# Tuning a minibinder against a Moraxella bovoculi protein

The target was a DUF2591 domain-containing protein from Moraxella bovoculi.

Target sequence: MNELTPQEALQAIADGKKLEYKFNKEKDWRIFRPLDNGVTIGDVLVRRFIFRLAQEMITVGDVSFPKPESEPLEVGTVYWVAAPTHQYYSSITTFIWGNGRDDKRYLQRGFVHLTRDAAIQHAKALVKLSGGSIDAE

Starting minibinder: SLTHFMADGRALRATVEDGKVTARIFASPNEDNPLKESEPYPVASDGVTPRIRSISDPSENTAIVSITLDRDGDETTRSYALDLKKMTFRQLG

Structure prediction before any mutation:
Amino acid sequence: MNELTPQEALQAIADGKKLEYKFNKEKDWRIFRPLDNGVTIGDVLVRRFIFRLAQEMITVGDVSFPKPESEPLEVGTVYWVAAPTHQYYSSITTFIWGNGRDDKRYLQRGFVHLTRDAAIQHAKALVKLSGGSIDAE
Amino acid sequence: SLTHFMADGRALRATVEDGKVTARIFASPNEDNPLKESEPYPVASDGVTPRIRSISDPSENTAIVSITLDRDGDETTRSYALDLKKMTFRQLG
């Protein structure tokens, strides 16, 4: 689930997490800058603004994809692997971090993501960077 | 345990308990009552601690469940095929 509840959003703001936000009706997310955006606690509670944790992106030329995880995960964390040669580009396998050799190898190679959509976007980006085409799916 | 969200919208959950793996299929990730449930299938003997490593989306009614077997820190991984029509496991080579 990408969108935070009002309680989760207030907690994330209090914790200093990097966040994106938007007006409830809008499609496009903006970087939340707590000192600059004029968002009140009331605005969050009545869902005038919707929040999510910021997703860092890597851009190469015209191709962008979510930044892979770079640090070992907590044991028990569910993750996905970008697999550009696979029929569905990744998400066909759901993994759980066990701090094993394969977990660490996927992390070291920069293919680990905390959401299925991020892994798919990364795999598709790799196909495009290779000069390939994306299957309609 | 581990839950995999299948491409067709269903959820597949694998749980290890008492050295055996059980699979359950749910109509959606939000359902508490399973549509189907497997019999427990042995994956570990005494002295070996199993844990779910991964679940694949099914192909031709078959999902792959990978299980790590831990014996005093010595880890190996085995793969099992789950037939979603019969709800039965078999060990792969």

All structures and binding changes described here were computed, not measured, and reflect how a predictive model judged each variant's interface.

## Round 1

The replacements R53V and I55R were predicted to weaken binding. Both lay in the binder's fifth strand, where Arg53 had rested against the target's Phe95 and paired its backbone with the target's Ile96, while Ile55 had paired with the target's Thr94. The variant could not be placed reliably, so the starting design remained the parent, the best design so far.

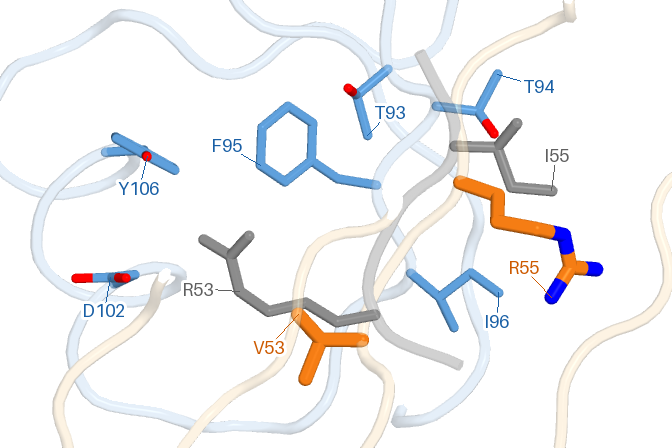
R53V and I55R near the target's Thr94, Phe95 and Ile96, with old side chains in gray, new ones in orange and target residues in blue. In every panel, a dashed line is a polar contact in that particular model; the text follows the consensus of the predictions, so the two can differ.

## Round 2

With K20R and D57I, computed binding went up sharply. Binder position 20 made no lasting contact before or after. In the fifth strand, Asp57 had packed against the target's Ile92 and shared a backbone hydrogen bond with it, whereas Ile57 only grazed the target's Ser91.

The gains came elsewhere. The binder's His4 traded packing on the target's Thr94 for packing on Thr93 and added a hydrogen bond to Ser91, and the binder's Ser56 also met Thr93. Removing the aspartate may have let the strands settle differently, though neither replacement was tested alone. This variant became the parent.

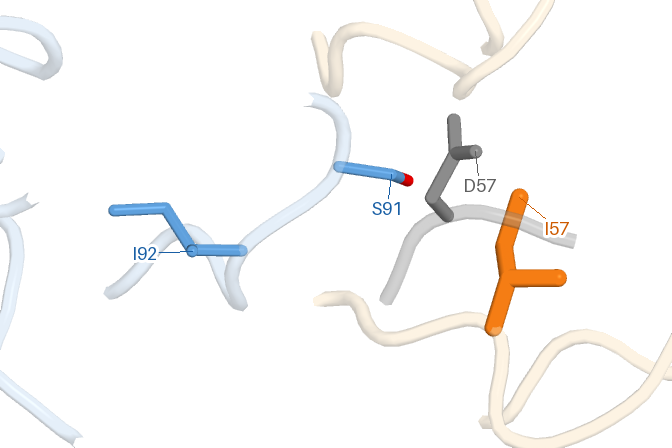
D57I beside the target's Ser91 and Ile92.

## Round 3

Predicted affinity decreased greatly with S54T and I55V. The binder's Thr54 kept the serine's contact with the target's Phe95 and also reached Thr93, while Val55 preserved the backbone pairing with the target's Thr94. However, the binder's Arg53 no longer lay against Phe95. Threonine's extra methyl group may have crowded that spot, but such modest changes hardly explain so large a drop.

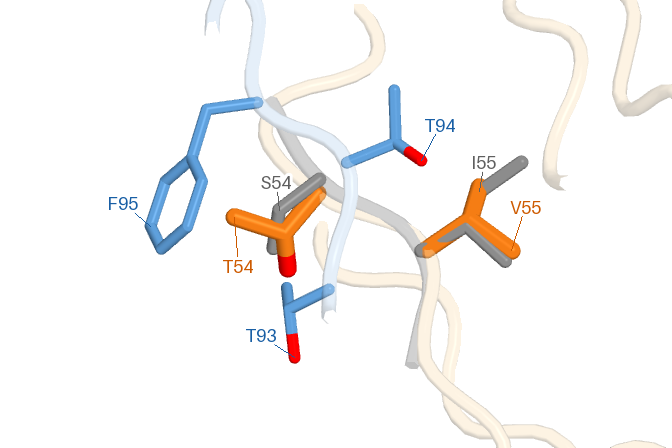
S54T and I55V with the target's Thr93, Thr94 and Phe95.

## Round 4

The variant carrying L2F, T3R and F5S was predicted to bind much worse. In the parent's first strand, Leu2 sat against the target's Val78, Thr94 and Ile96, and Thr3 brushed Thr94. The binder's Phe5 packed against the target's Arg116 and hydrogen-bonded through its backbone to Ser91. No dependable pose emerged for the variant. A rigid ring may have fitted the leucine's patch poorly, and serine offered little to replace the lost aromatic surface.

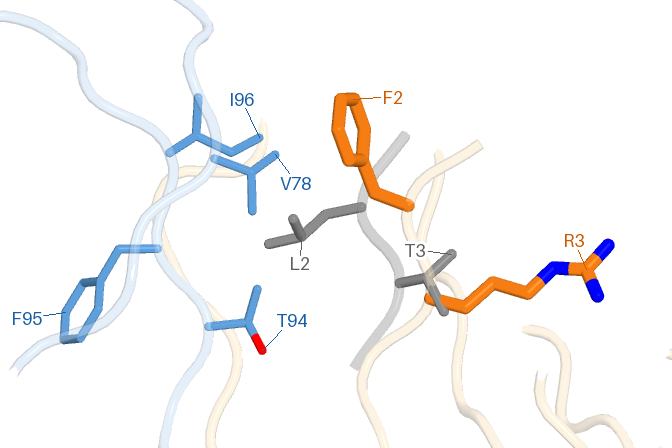
L2F and T3R, laid onto the parent's pose, near the target's Val78, Thr94 and Ile96.

## Round 5

Combining L2H, R53S and S54H sent computed binding far down. In this parent, the binder's Arg53 packed on the target's Phe95, hydrogen-bonded to the Ile96 backbone and formed a salt bridge with Asp103. Serine has neither the reach nor the charge for that role. The histidines put polar rings where the binder's Leu2 had met a largely hydrophobic patch and its small Ser54 had met Phe95. The variant's position was uncertain, so these explanations remain inferences.

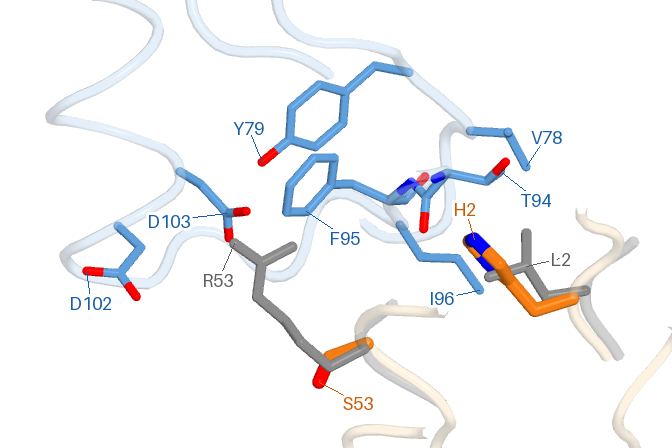
R53S and L2H, overlaid on the parent's pose, with the target's Val78, Phe95, Ile96 and Asp103.

## Round 6

I55H and S56A were predicted to weaken binding substantially. The binder's Ile55 had paired with the backbone of the target's Thr94, and Ser56 had touched Thr93. The model found no convincing arrangement for the variant. Histidine and alanine can make the same backbone bonds, so the trouble may have involved side-chain fit or support for the strand.

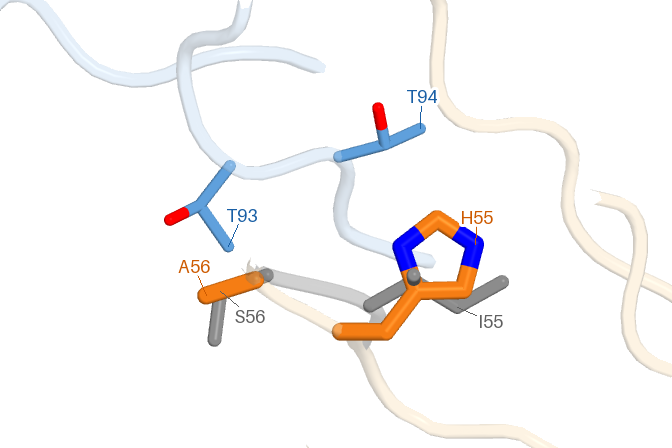
S56A and I55H, placed on the parent's pose, beside the target's Thr93 and Thr94.

## Round 7

After H4Y, R53M and I55V, predicted affinity decreased. The binder's Tyr4 packed against the target's Thr94 but lacked the histidine's hydrogen bonds to Ser91 and Thr94. Its Met53 and Val55 kept their backbone pairing, yet the uncharged methionine lay against the target's Asp102, without the Asp103 salt bridge or Phe95 contact.

The whole binder shifted, its Leu2 leaving the target's Val78 and meeting Phe95. New contacts from the binder's Arg51 and Glu75 apparently did not make up for the losses.

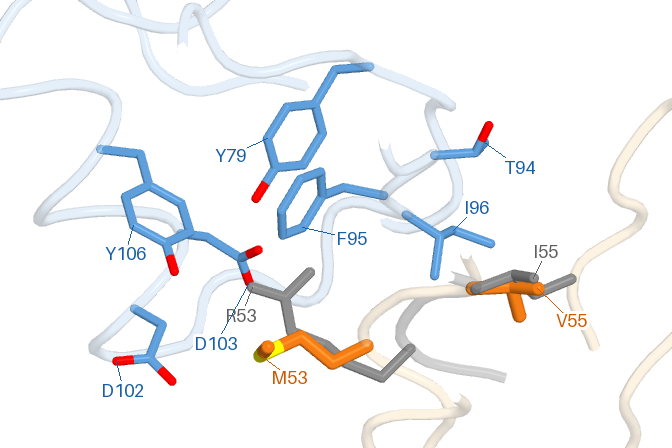
R53M and I55V near the target's Thr94, Phe95, Asp102 and Asp103.

## Round 8

Computed binding fell steeply with L2F and A7K. The binder's Leu2 had covered the target's Val78, Thr94 and Ile96, while Ala7, in a loop, had lightly touched the target's Ser90 and Ser91. Both replacements added bulk close to the target, and lysine added charge. Either might have interfered, but there was no trustworthy pose to show how.

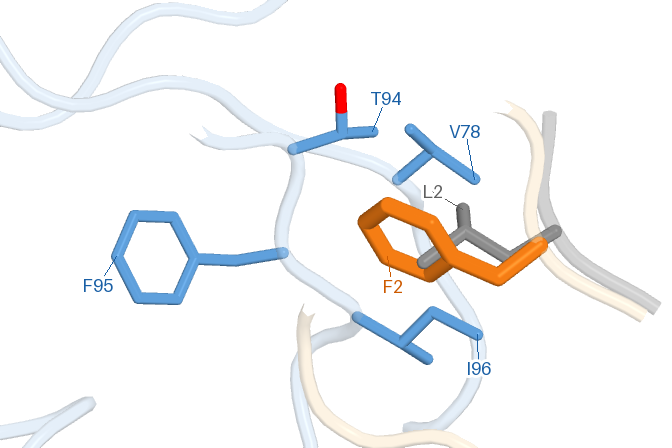
L2F, superimposed on the parent's pose, with the target's Val78, Thr94 and Ile96.

## Round 9

The pair L2M and R53A was predicted to bind far worse, and its placement was unresolved. Methionine kept binder position 2 hydrophobic but gave up leucine's branched shape. Alanine at position 53 removed the side chain that had reached the target's Phe95 and Asp103. That loss is a plausible cause, although the methionine may also have contributed.

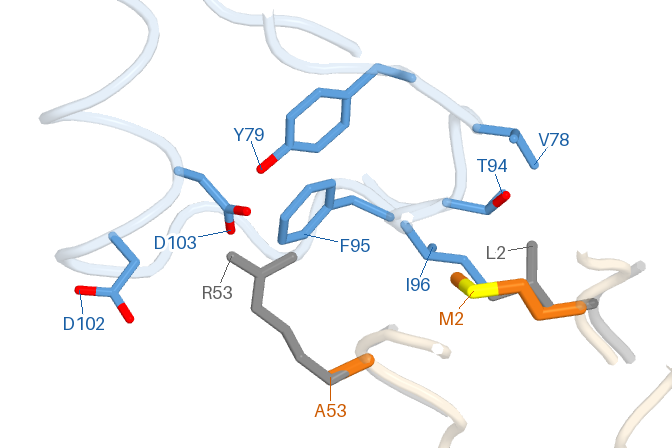
R53A and L2M, laid onto the parent's pose, near the target's Val78, Phe95 and Asp103.

## Round 10

F5I, S54G and S56N brought a large decrease in predicted affinity. They removed the binder's aromatic ring beside the target's Arg116 and altered the serines touching the target's Phe95 and Thr93. Glycine also tends to destabilize a strand, which could have loosened the backbone pairing on either side. The variant had no reliable pose against which to check this.

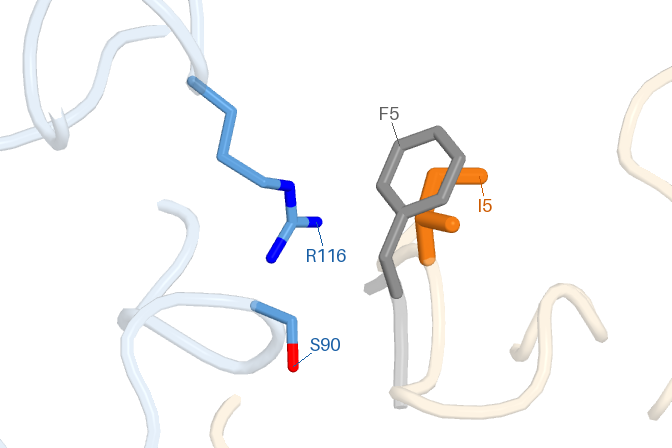
F5I with the target's Ser90 and Arg116.

## Round 11

With L2F and I57Y, computed binding went down. The binder's Phe2 touched only the target's Ile96, losing the leucine's contacts with Val78 and Thr94. Tyr57, like the isoleucine before it, merely skimmed the target's Ser91.

The binder's His4 lost its hold on the target's Ser91 and Thr93, and its Arg53 left Phe95 while gaining a hydrogen bond to the target's Tyr106. The larger ring at position 2 thus covered less of the patch, suggesting that shape mattered more than size.

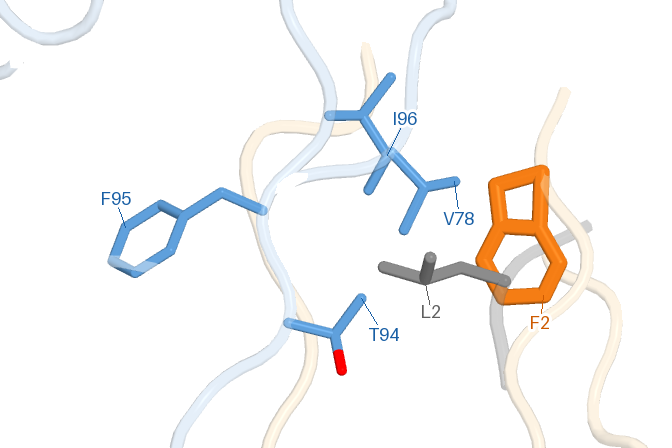
L2F beside the target's Val78, Thr94 and Ile96.

## Round 12

R53K together with S56H was predicted to weaken binding greatly. The binder's Lys53 retained the hydrogen bonds to the target's Ile96 and the salt bridge to Asp103, but not the packing against Phe95. The binder's His56 still touched the target's Thr93, and His4 gained a bond to the Ser91 backbone. Arginine's broad, flat end may offer something beyond charge, though the bulkier residue at position 56 could also have been responsible.

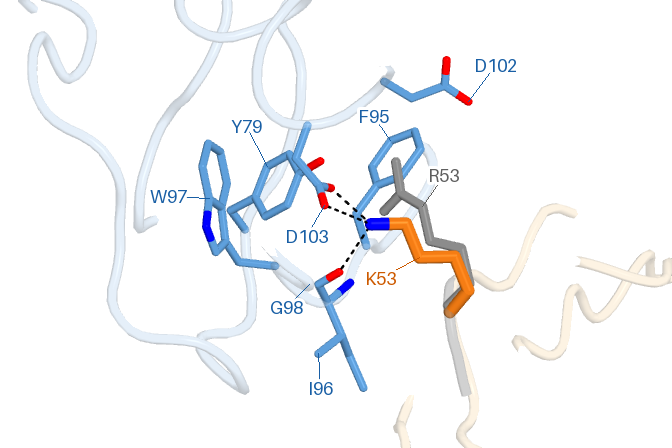
R53K near the target's Phe95, Ile96 and Asp103.

## Round 13

Predicted affinity decreased with H4F, F5L and R53K. The binder's Phe4 packed against the target's Ser91 but could not reproduce the histidine's side-chain hydrogen bonds, and Leu5 made no persistent contact. Its Lys53 again reached the target's Asp103 while missing Phe95, and its Leu2 lost the target's Ile96. These losses were too widespread to assign the result to one replacement.

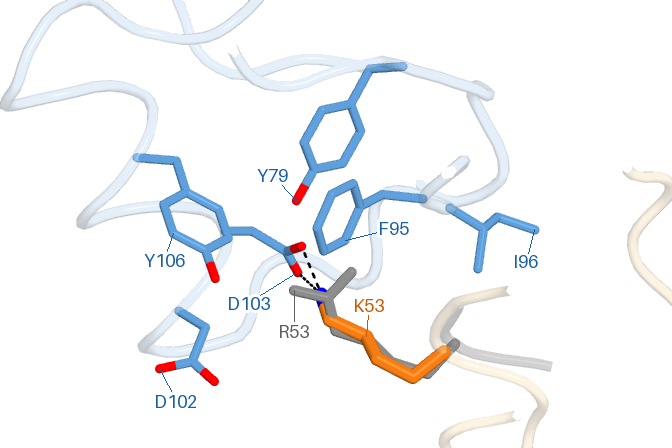
R53K with the target's Phe95, Asp103 and Tyr106.

## Round 14

A7G and I57Q were predicted to strengthen binding. Where the binder's Ala7 had only brushed the target, Gly7 formed a backbone hydrogen bond with the target's Ser90. The binder's Gln57 packed against the target's Ser91 more fully than isoleucine had. The binder's His4 also packed there, giving up its Ser91 hydrogen bond and its contact with the target's Thr93.

A flexible backbone and a polar side chain may both have suited this serine-containing target loop. The variant became the new parent.

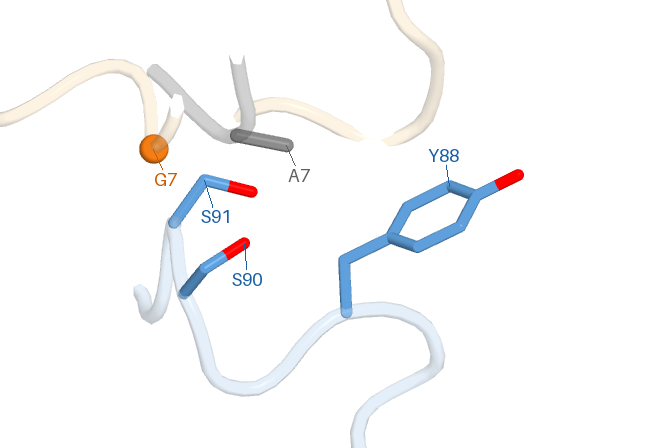
A7G beside the target's Tyr88, Ser90 and Ser91.

## Round 15

With F5W, G7A and P58D, computed binding went up. The binder's Trp5 kept the packing against the target's Arg116 and made a backbone hydrogen bond to Ser91. The restored Ala7 packed on the target's Tyr88 while still bonding to Ser90, so that bond did not require glycine. The binder's Asp58 just touched the target's Gln87, much as proline had.

The binder's His4 recovered its Ser91 hydrogen bond and Thr93 contact, and its Gln57 shifted its packing from Ser91 to Tyr88. Tryptophan's broad ring is a natural partner for arginine, but its contribution was not isolated. All three replacements were carried into the new parent.

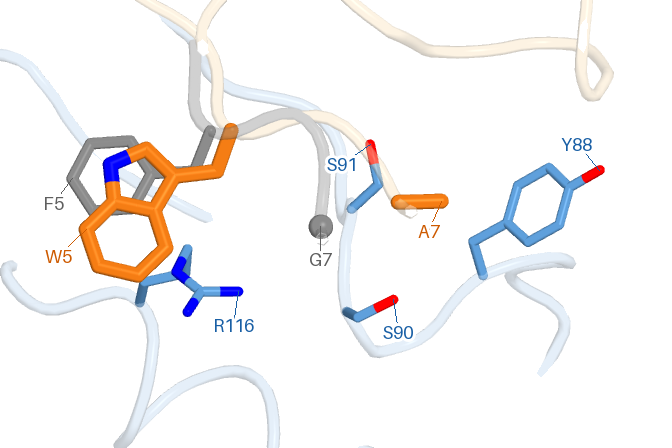
F5W and G7A with the target's Tyr88, Ser90, Ser91 and Arg116.

## Round 16

L12V and G93N left predicted affinity essentially unchanged. Neither binder position, in the second strand and a loop respectively, held a lasting contact before or after. The binder's His4 drew closer to the target's Ser91, while its Ala7, Gln57 and Glu60 lost contacts with the target's Ser90 or Tyr88. The parent was kept.

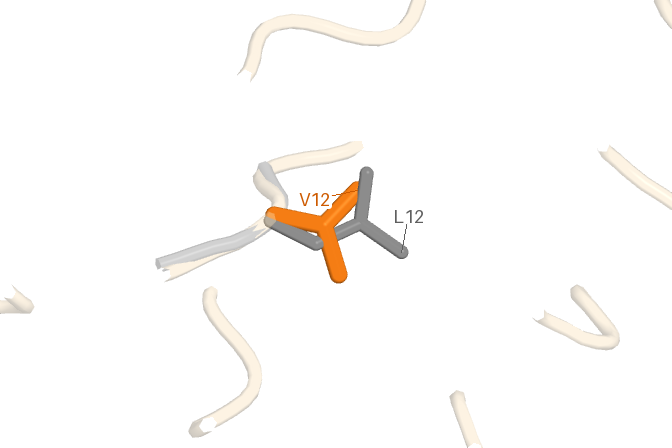
L12V, with no target residue close enough to be drawn.

## Round 17

Computed binding held about level with L12V, S28N and S45D. These binder positions also made no stable contact with the target. The same contacts came and went as in the previous round, suggesting that the target's loop around Tyr88 could be engaged in slightly different ways at little cost. The parent again stayed in place.

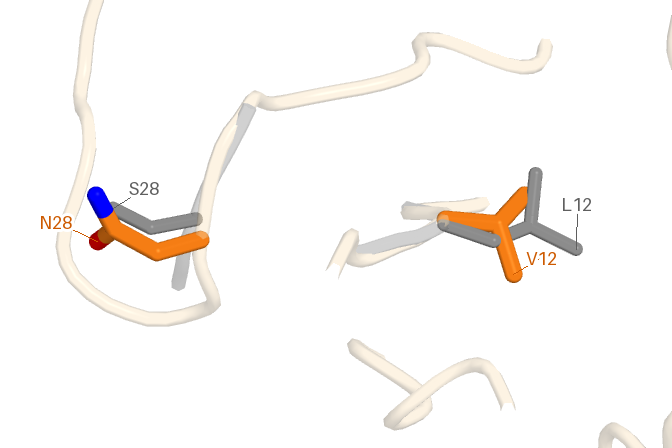
L12V and S28N, with no target residue near enough to show.

## Round 18

The variant with L2Y and R53L was predicted to bind much worse. Tyrosine put a large ring with a hydroxyl where the binder's Leu2 had fitted against the target's Val78, Thr94 and Ile96. Leucine at binder position 53 could not form the salt bridge with the target's Asp103. Both are plausible costs, but the model could not settle on a pose.

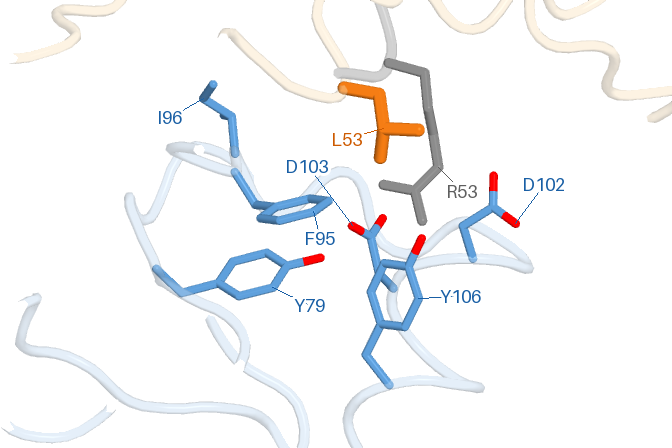
R53L near the target's Phe95, Ile96 and Asp103.

## Round 19

R53L and I55M decreased predicted affinity sharply. Both binder residues kept their backbone pairing, and Leu53 packed against the target's Phe95 and Asp102, but the Asp103 salt bridge was gone. Despite some new packing elsewhere, the binder's His4, Trp5 and Ala7 lost their packing on the target's Thr93, Arg116 and Tyr88, respectively. Hydrophobic contact with Phe95 was apparently not enough in this combination.

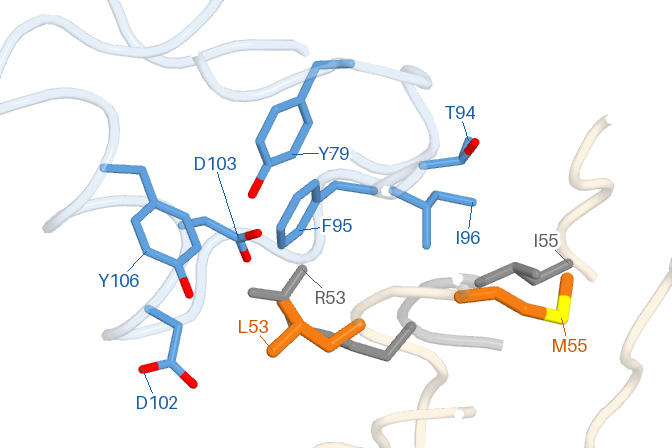
R53L and I55M with the target's Thr94, Phe95, Asp102 and Asp103.

## What the predictions favor

The best design came from round 15. It differed from the start by F5W, K20R, D57Q and P58D, had a confidently modelled interface and was predicted to bind far better.

Final sequence: SLTHWMADGRALRATVEDGRVTARIFASPNEDNPLKESEPYPVASDGVTPRIRSISQDSENTAIVSITLDRDGDETTRSYALDLKKMTFRQLG

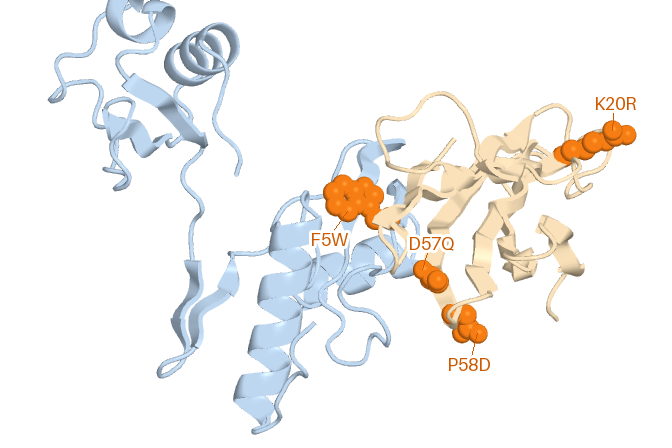
The final complex, with the target in pale blue, the binder in pale orange and side chains that differ from the start as orange spheres.

The predictions favor a binder whose fifth strand pairs with the target's Thr94 and Ile96 through positions 55 and 53. Arginine suited position 53, offering both packing against the target's Phe95 and a charge for Asp103. The favored designs kept the binder's Ile55 and the small Ser54 and Ser56 beside it.

In the binder's first strand, they favor a branched, hydrophobic leucine at position 2, a hydrogen-bonding histidine at position 4 and an aromatic ring at position 5 against the target's Arg116. Facing the target's loop from Tyr88 to Ser91, they favor a small residue at binder position 7 and a polar, uncharged glutamine at 57.

The changes to avoid are rings at binder position 2, loss of the arginine at 53 and disturbance of positions 54 to 56. Every variant with such a change was predicted to bind worse, though replacements always came in combination, so each individual preference remains an inference.